# A nanobody against a Campylobacterota nucleotidyl transferase domain protein

The starting design is a nanobody (VHH): EVQLQESGGGLVQAGGSLRLSCAASGSTSSIYLWGWYRQAPGKQREVVAVILDDGNTAYVDSVKGRFTISRDNAKNTVYLQMNSLKPEDTAVYYCNVALRGKSGNHEWGKGTLVTVSS

Its target is a polymerase nucleotidyl transferase domain-containing protein from Campylobacterota, or possibly one domain of it: MKDLFLLNTLKTLKPLLQKDGFIIDGVFGSYARDENTLQSDVDILYHLDDIFYSKYVGFTGFKKLDEIKKTISDSLGKKIDLAPKNNLSKTAQKYILSEVVYV

The predicted pose of the binder on its target:
Amino acid sequence: MKDLFLLNTLKTLKPLLQKDGFIIDGVFGSYARDENTLQSDVDILYHLDDIFYSKYVGFTGFKKLDEIKKTISDSLGKKIDLAPKNNLSKTAQKYILSEVVYV
Amino acid sequence: EVQLQESGGGLVQAGGSLRLSCAASGSTSSIYLWGWYRQAPGKQREVVAVILDDGNTAYVDSVKGRFTISRDNAKNTVYLQMNSLKPEDTAVYYCNVALRGKSGNHEWGKGTLVTVSS
Repeated sequence: MKDLFLLNTLKTLKPLLQKDGFIIDGVFGSYARDENTLQSDVDILYHLDDIFYSKYVGFTGFKKLDEIKKTISDSLGKKIDLAPKNNLSKTAQKYILSEVVYV
Repeated sequence: EVQLQESGGGLVQAGGSLRLSCAASGSTSSIYLWGWYRQAPGKQREVVAVILDDGNTAYVDSVKGRFTISRDNAKNTVYLQMNSLKPEDTAVYYCNVALRGKSGNHEWGKGTLVTVSS
């Protein structure tokens, strides 16, 4: 992956979001493969820890994920897609985990 | 619409300090994220520090313990206190903001140049 602004921004945000139990794992998709264009969305792999589940119950959890998505997108100046590591289909797991660039 | 003005850059010897300021004017009540960014010659722009409206902060590893981001809400101003400066900190420094209810970041300004000499 050649986009160092993307990488460094995610590395900087990682401890901030970890306080809420949102763990950035890495980047996959066109940015990880160096096939991205100016119109490409950034595909971000994440998982949630016990802190998140204890803080954000039910509907509150969906609202918090939307807020986190906006924070990451605004910090990057790019559209992003979040993929939860633990709920991937078998097909998605194979493709994503084979190419992910961990942060 | 928000207008941003960076200031406080200059020439300083290694080990020295500078304080950057970013004054915001216009529709500032919807700002929820302030950030400092930098771009050195021949390098990509990188995030330096961010501060959220809840007071939480984060820093790039290379500046942790040396740089501090802070806000003065009465002045609509964010600061970057830069201590123990190194030649590697030489860059044009930019501020930017994110607004509630809008997508994307505000347009980049001209920035303020920081030059750290050995």

Structures and binding effects here are computed, so they are presumably sensible estimates, but none is a measurement. Numbering is sequential along each chain, not by an antibody scheme.

The nanobody covers two helical patches. On the first, its framework residues Y37 and V47 rest against target F5, T9 and T12, while its Q44 hydrogen-bonds to the nearby target backbone. CDR2 residues L52, N56 and A58 cover target T12 and L16. On the second patch, Y32 of CDR1 and several CDR3 residues hold target K70 and D74.

## Y59N and A98Y

Binder Y59 grazes target T12, and binder A98 rests on target D74. Replacing both is predicted to impair binding greatly, and no reliable pose emerges. Tyrosine may be too large for position 98, but either replacement could be responsible.

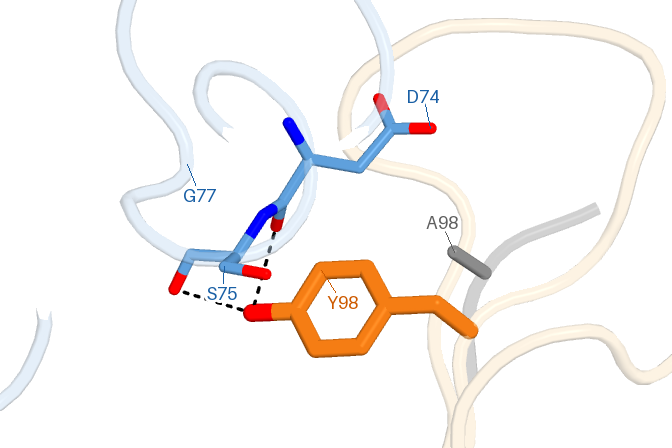
A98Y near target D74, S75 and G77, with the old side chain gray, the new one orange and target residues blue. Only one of the repeated predictions is pictured each time, with dashes for its possible hydrogen bonds; a bond that most other predictions lack is treated as absent in the text.

## L33N

In CDR1, L33 lightly touches target T71 and S75. Asparagine here is predicted to impair binding severely, leaving the pose uncertain. A polar amide probably substitutes poorly for leucine's hydrophobic packing.

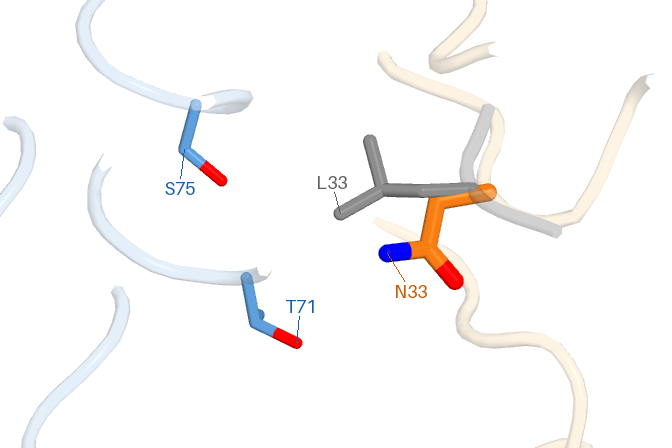
L33N overlaid on the incumbent's pose, beside target T71 and S75.

## V50I and L52Y

Binder V50 brushes target L13 and L16, and binder L52 lies against that same L16. Enlarging both is predicted to impair binding sharply. Without a dependable pose, crowding of this hydrophobic patch is only a guess.

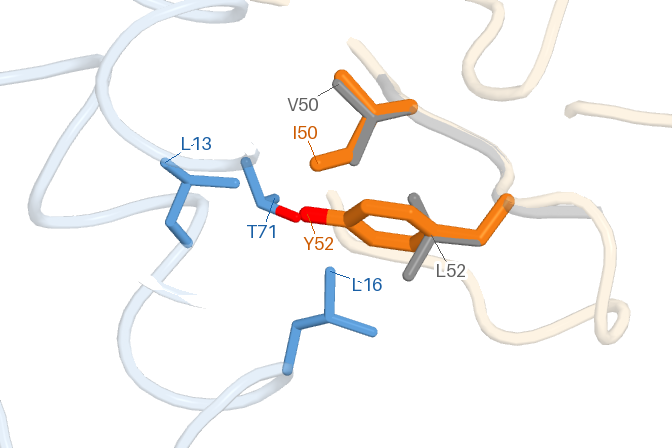
V50I and L52Y overlaid on the incumbent's pose, with target L13, L16 and T71.

## Y32W and S103N

Binder Y32 leans on target K70 and hydrogen-bonds to target D74, which binder S103 just reaches. This mutant is predicted to impair binding and cannot be placed confidently. Tryptophan stays aromatic but lacks the hydroxyl that likely suits the carboxylate.

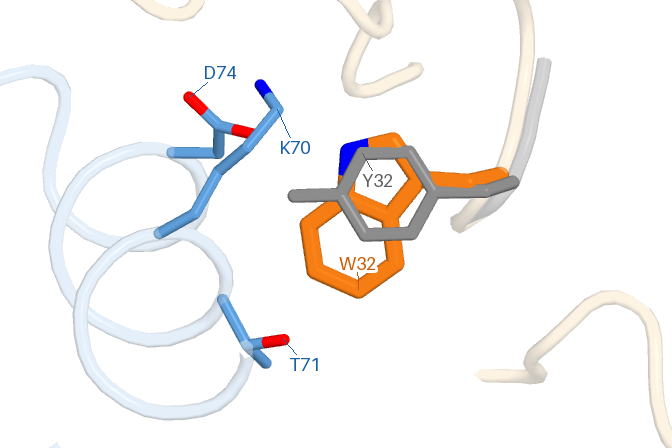
Y32W overlaid on the incumbent's pose, with target K70, T71 and D74.

## R100W and S103D

In CDR3, R100 skims target K70 and S103 skims target D74. Together the replacements are predicted to impair binding. The pose is unresolved, but removing a positive charge and adding a negative one near the target's aspartate could be unfavorable.

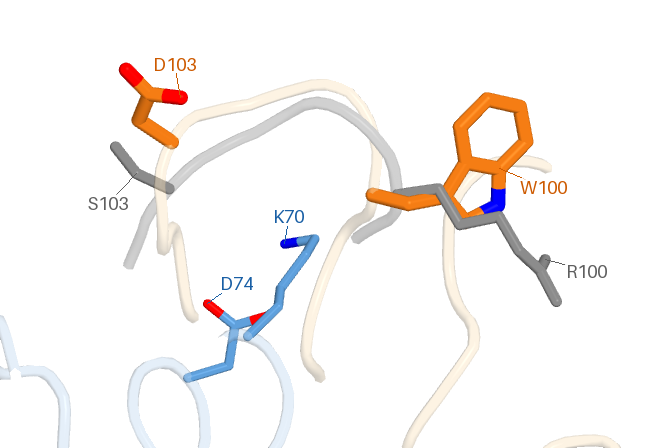
R100W and S103D overlaid on the incumbent's pose, near target K70 and D74.

## Y59G

Binder Y59, in marginal contact with target T12, now changes alone. Glycine is predicted to impair binding, with no clear pose. So faint a contact hardly explains this; the ring may instead support the nanobody's own fold.

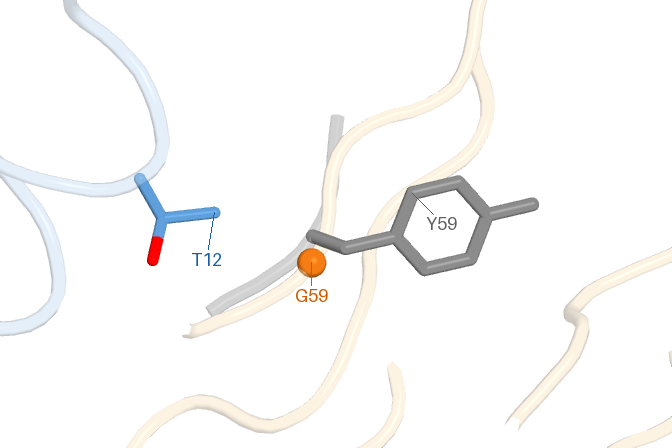
Y59G beside target T12.

## Y32I and S103K

Isoleucine replaces the binder tyrosine that holds target K70 and D74, and lysine replaces the serine just within reach of that aspartate. The pair is predicted to impair binding heavily. No trustworthy pose results, plausibly because both ring and hydroxyl are gone.

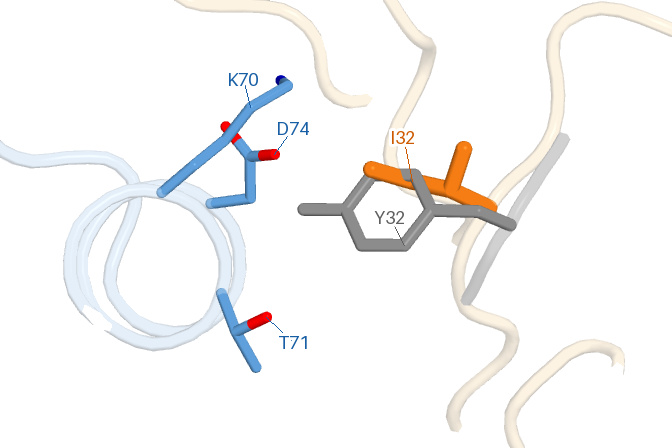
Y32I overlaid on the incumbent's pose, with target K70, T71 and D74.

## S103K and N105S

Binder S103 grazes target D74, and binder N105 hydrogen-bonds to that residue's backbone. These replacements are predicted to leave binding about unchanged, so the incumbent stays.

Neither new residue keeps a steady target contact, but binder Y37 and H106 gain hydrogen bonds to the backbone of target S75 and D74, respectively, perhaps compensating. Tolerance of S103K here points toward Y32I as the previous mutant's problem.

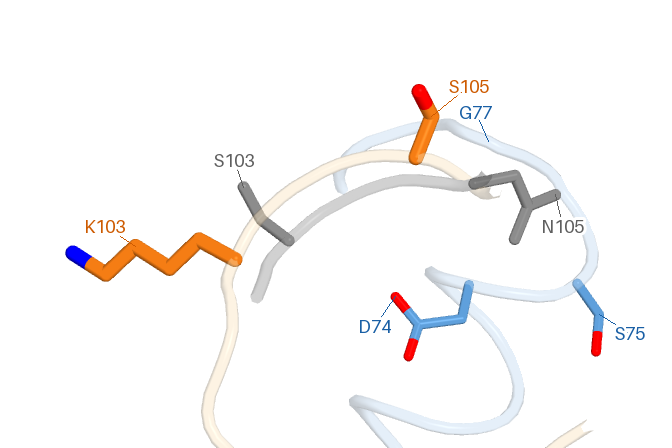
N105S and S103K near target D74, S75 and G77.

## K102W

Binder K102 makes a backbone hydrogen bond to target K70. Tryptophan is predicted to impair binding, and the placement becomes doubtful. Since that bond does not use the binder's side chain, altered loop shape or lost charge may be the cause.

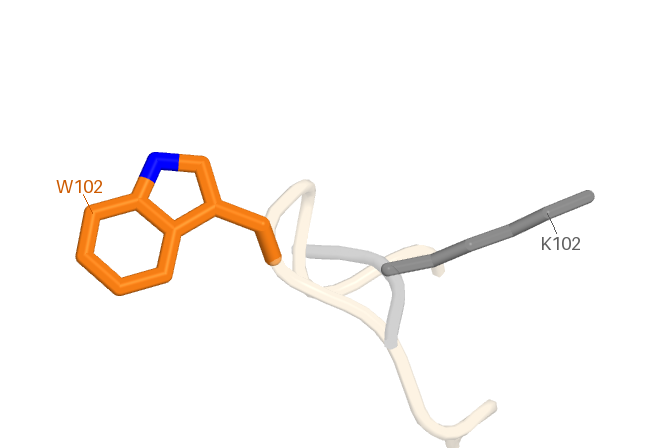
K102W overlaid on the incumbent's pose, with no target residue close enough to draw.

## Y32N and S103T

Binder Y32, against target K70 and D74, becomes asparagine, while S103, at the aspartate's fringe, becomes threonine. The combination is predicted to impair binding greatly and yields no convincing pose. Asparagine can donate hydrogen bonds but probably lacks tyrosine's reach.

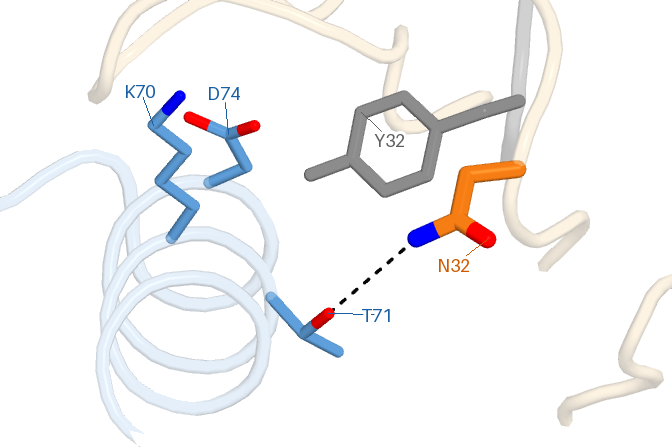
Y32N with target K70, T71 and D74.

## A98G and R100Y

In CDR3, A98 sits against target D74 and R100 brushes target K70. This pair is predicted to improve binding greatly, and the mutant becomes the incumbent.

The new residues only graze those same partners. Elsewhere, binder Y32 and Y37 gain hydrogen bonds to the backbone of target K70 and S75, respectively, and binder L33 settles onto target D74. Losing a methyl group may let the helix seat closer, although the two replacements are not tested separately.

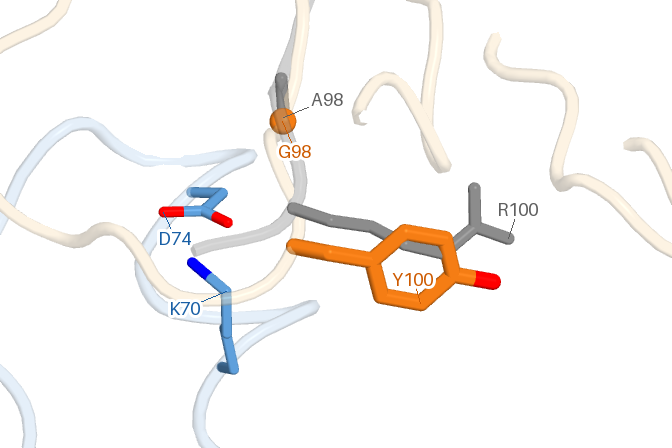
A98G and R100Y beside target K70 and D74.

## L33I and L99H

Binder L33 now rests on target D74, and the backbone of binder L99 hydrogen-bonds to target K70. Changing both leucines is predicted to impair binding severely. The pose is uncertain; isoleucine's branching may fit poorly, or histidine may disturb CDR3.

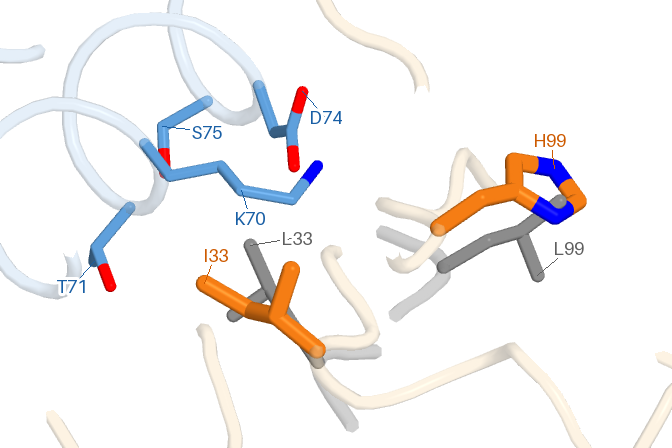
L33I and L99H with target K70, T71, D74 and S75.

## Y32Q and S103Y

The incumbent's Y32 lies across target K70, T71 and D74, hydrogen-bonding to the lysine's backbone and to the aspartate. Its S103 skims target K70. The replacements are predicted to impair binding sharply, without a reliable pose. Every mutant lacking Y32 fares worse, suggesting that tyrosine matters, though each also alters position 103.

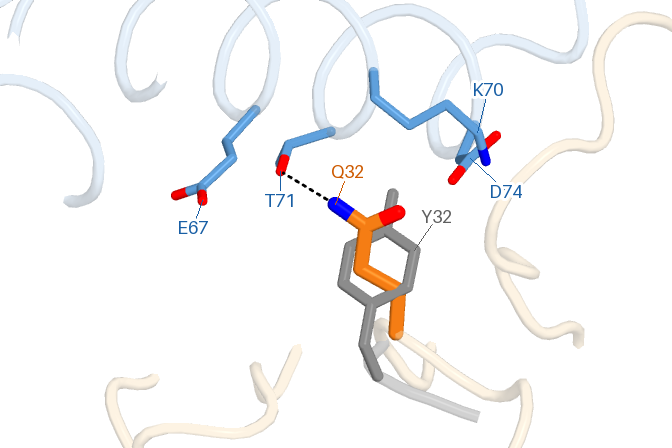
Y32Q among target E67, K70, T71 and D74.

## L99R and H106N

Binder L99 bonds through its backbone to target K70, whereas binder H106 has no persistent target contact. Predicted binding improves, and both replacements join the incumbent.

R99 keeps the backbone bond, and N106 just reaches target G77. Binder Y32 and Q44 gain hydrogen bonds to the backbone of target T71 and F5, respectively. The benefit may be indirect, through a small change in seating.

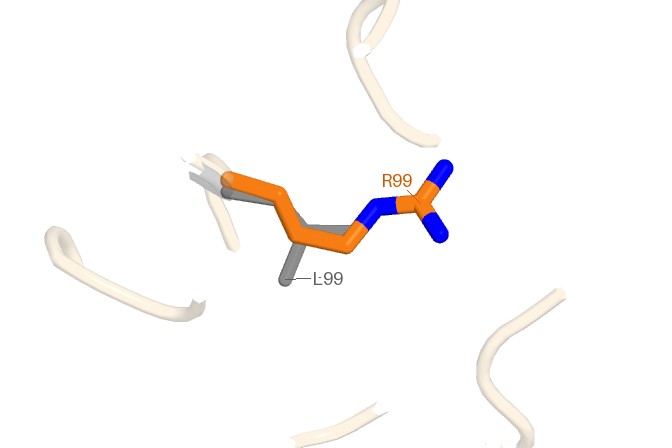
L99R, with no target residue close enough to draw.

## L52V and G98Y

Binder L52 contacts target L16, and binder G98 scarcely meets target D74. Shrinking the first and enlarging the second is predicted to impair binding heavily. No clear pose remains, again consistent with little room at position 98, though valine may contribute.

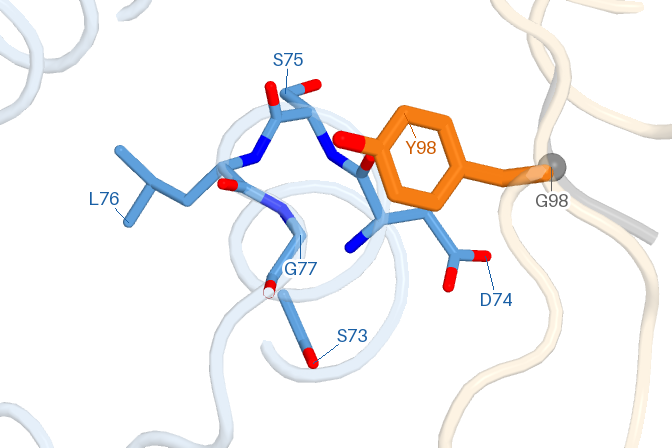
G98Y overlaid on the incumbent's pose, beside target S73 through G77.

## L52M and N106S

Binder L52 rests on target L16, while binder N106 grazes target G77. These replacements are predicted to impair binding greatly.

M52 reaches both target L16 and T71, but S106 has no steady contact. The recently gained hydrogen bonds of binder Y32 and Q44 disappear, as does Q44's packing against target L4. Extra local contact may come at the expense of overall fit.

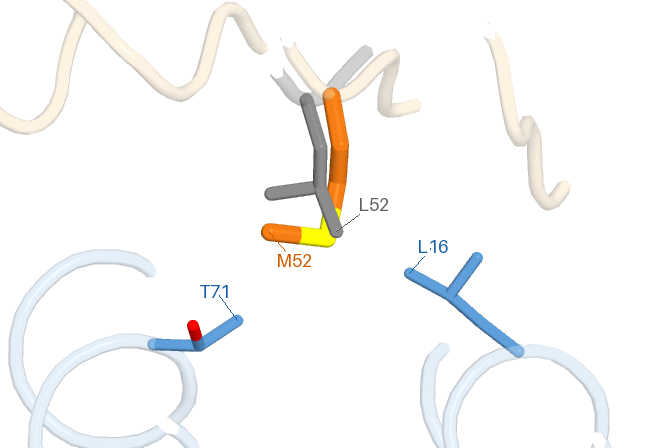
L52M with target L16 and T71.

## G98R

Binder G98, lightly touching target D74, changes alone. Arginine is predicted to impair binding severely, and the complex cannot be modelled confidently. Although its charge complements aspartate, there is probably no space for so long a side chain.

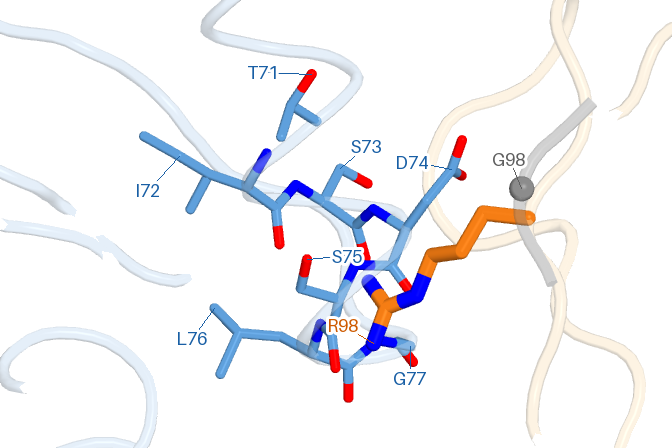
G98R overlaid on the incumbent's pose, beside target T71 through G77.

## G104P

In the incumbent's CDR3, G104 only brushes target D74. Proline is predicted to improve binding greatly and is carried forward.

P104 nestles against target S73 and G77. Binder L33 shifts from target D74 to T71, while binder Q44 and L52 lose their packing against target L4 and L16. The ring likely adds a snug surface at the helix end and stiffens the loop.

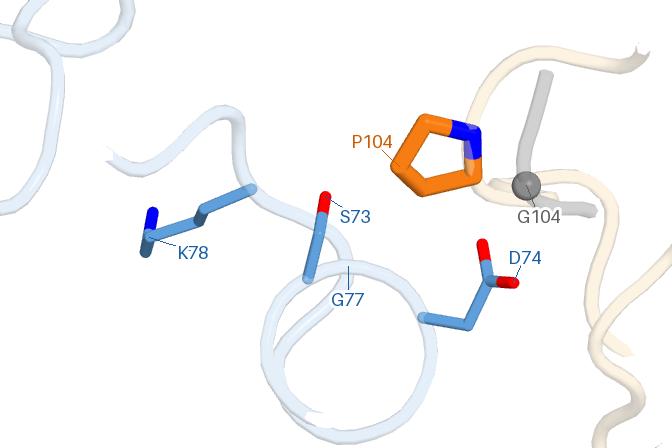
G104P with target S73, D74, G77 and K78.

## L52F and S103A

Binder L52 now merely skims target L16 and T71, as binder S103 does target K70 and D74. The double replacement is predicted to impair binding sharply.

F52 presses against both its neighbors and A103 stays peripheral. However, binder Y32 and L33 lose their packing against target T71, and binder A58 against target T12. The larger ring may wedge the surfaces apart.

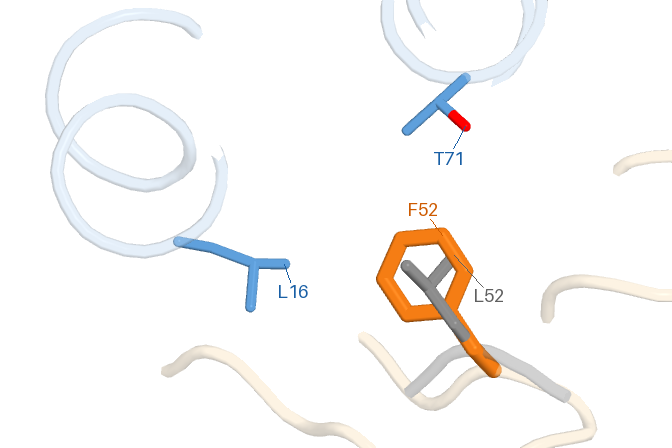
L52F beside target L16 and T71.

## The design with A98G, L99R, R100Y, G104P and H106N

The best design overall, predicted to bind far better than the start, is: EVQLQESGGGLVQAGGSLRLSCAASGSTSSIYLWGWYRQAPGKQREVVAVILDDGNTAYVDSVKGRFTISRDNAKNTVYLQMNSLKPEDTAVYYCNVGRYGKSPNNEWGKGTLVTVSS

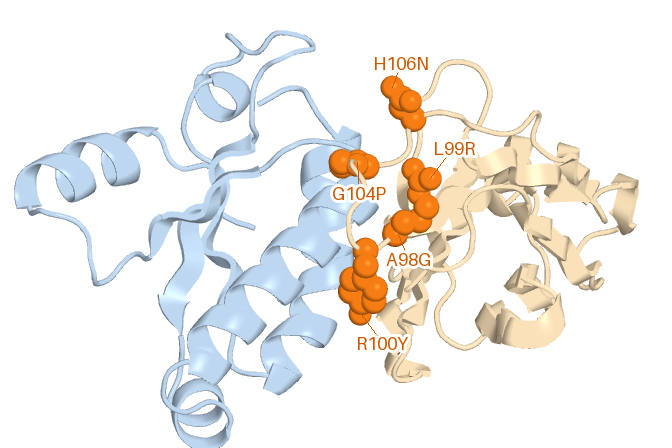
The final complex, with the target pale blue, the binder pale orange and side chains that differ from the start as orange spheres.

## What this target wants

The predictions favor a binder that spans both patches. On the first, aromatic Y37 and R45 of the binder cover target F5, while its compact V47, N56 and A58 meet target T9, T12 and L16. Its polar Q44 bonds to the backbone of target K2 and L4.

On the second, they favor tyrosine at binder position 32, combining packing and hydrogen bonds across target K70, T71 and D74, with leucine beside it at 33. In CDR3, they favor backbone bonds from positions 99 and 102 to target K70, a tiny residue at 98, and proline at 104 against target S73 and G77. That proline is the only gain traced to a single replacement.

Individually, L33N, Y59G, G98R and K102W are predicted to impair binding. Paired replacements also argue, less directly, against tyrosine at 98 and against replacing binder Y32 or L52, even when the newcomer at 52 touches more of the target.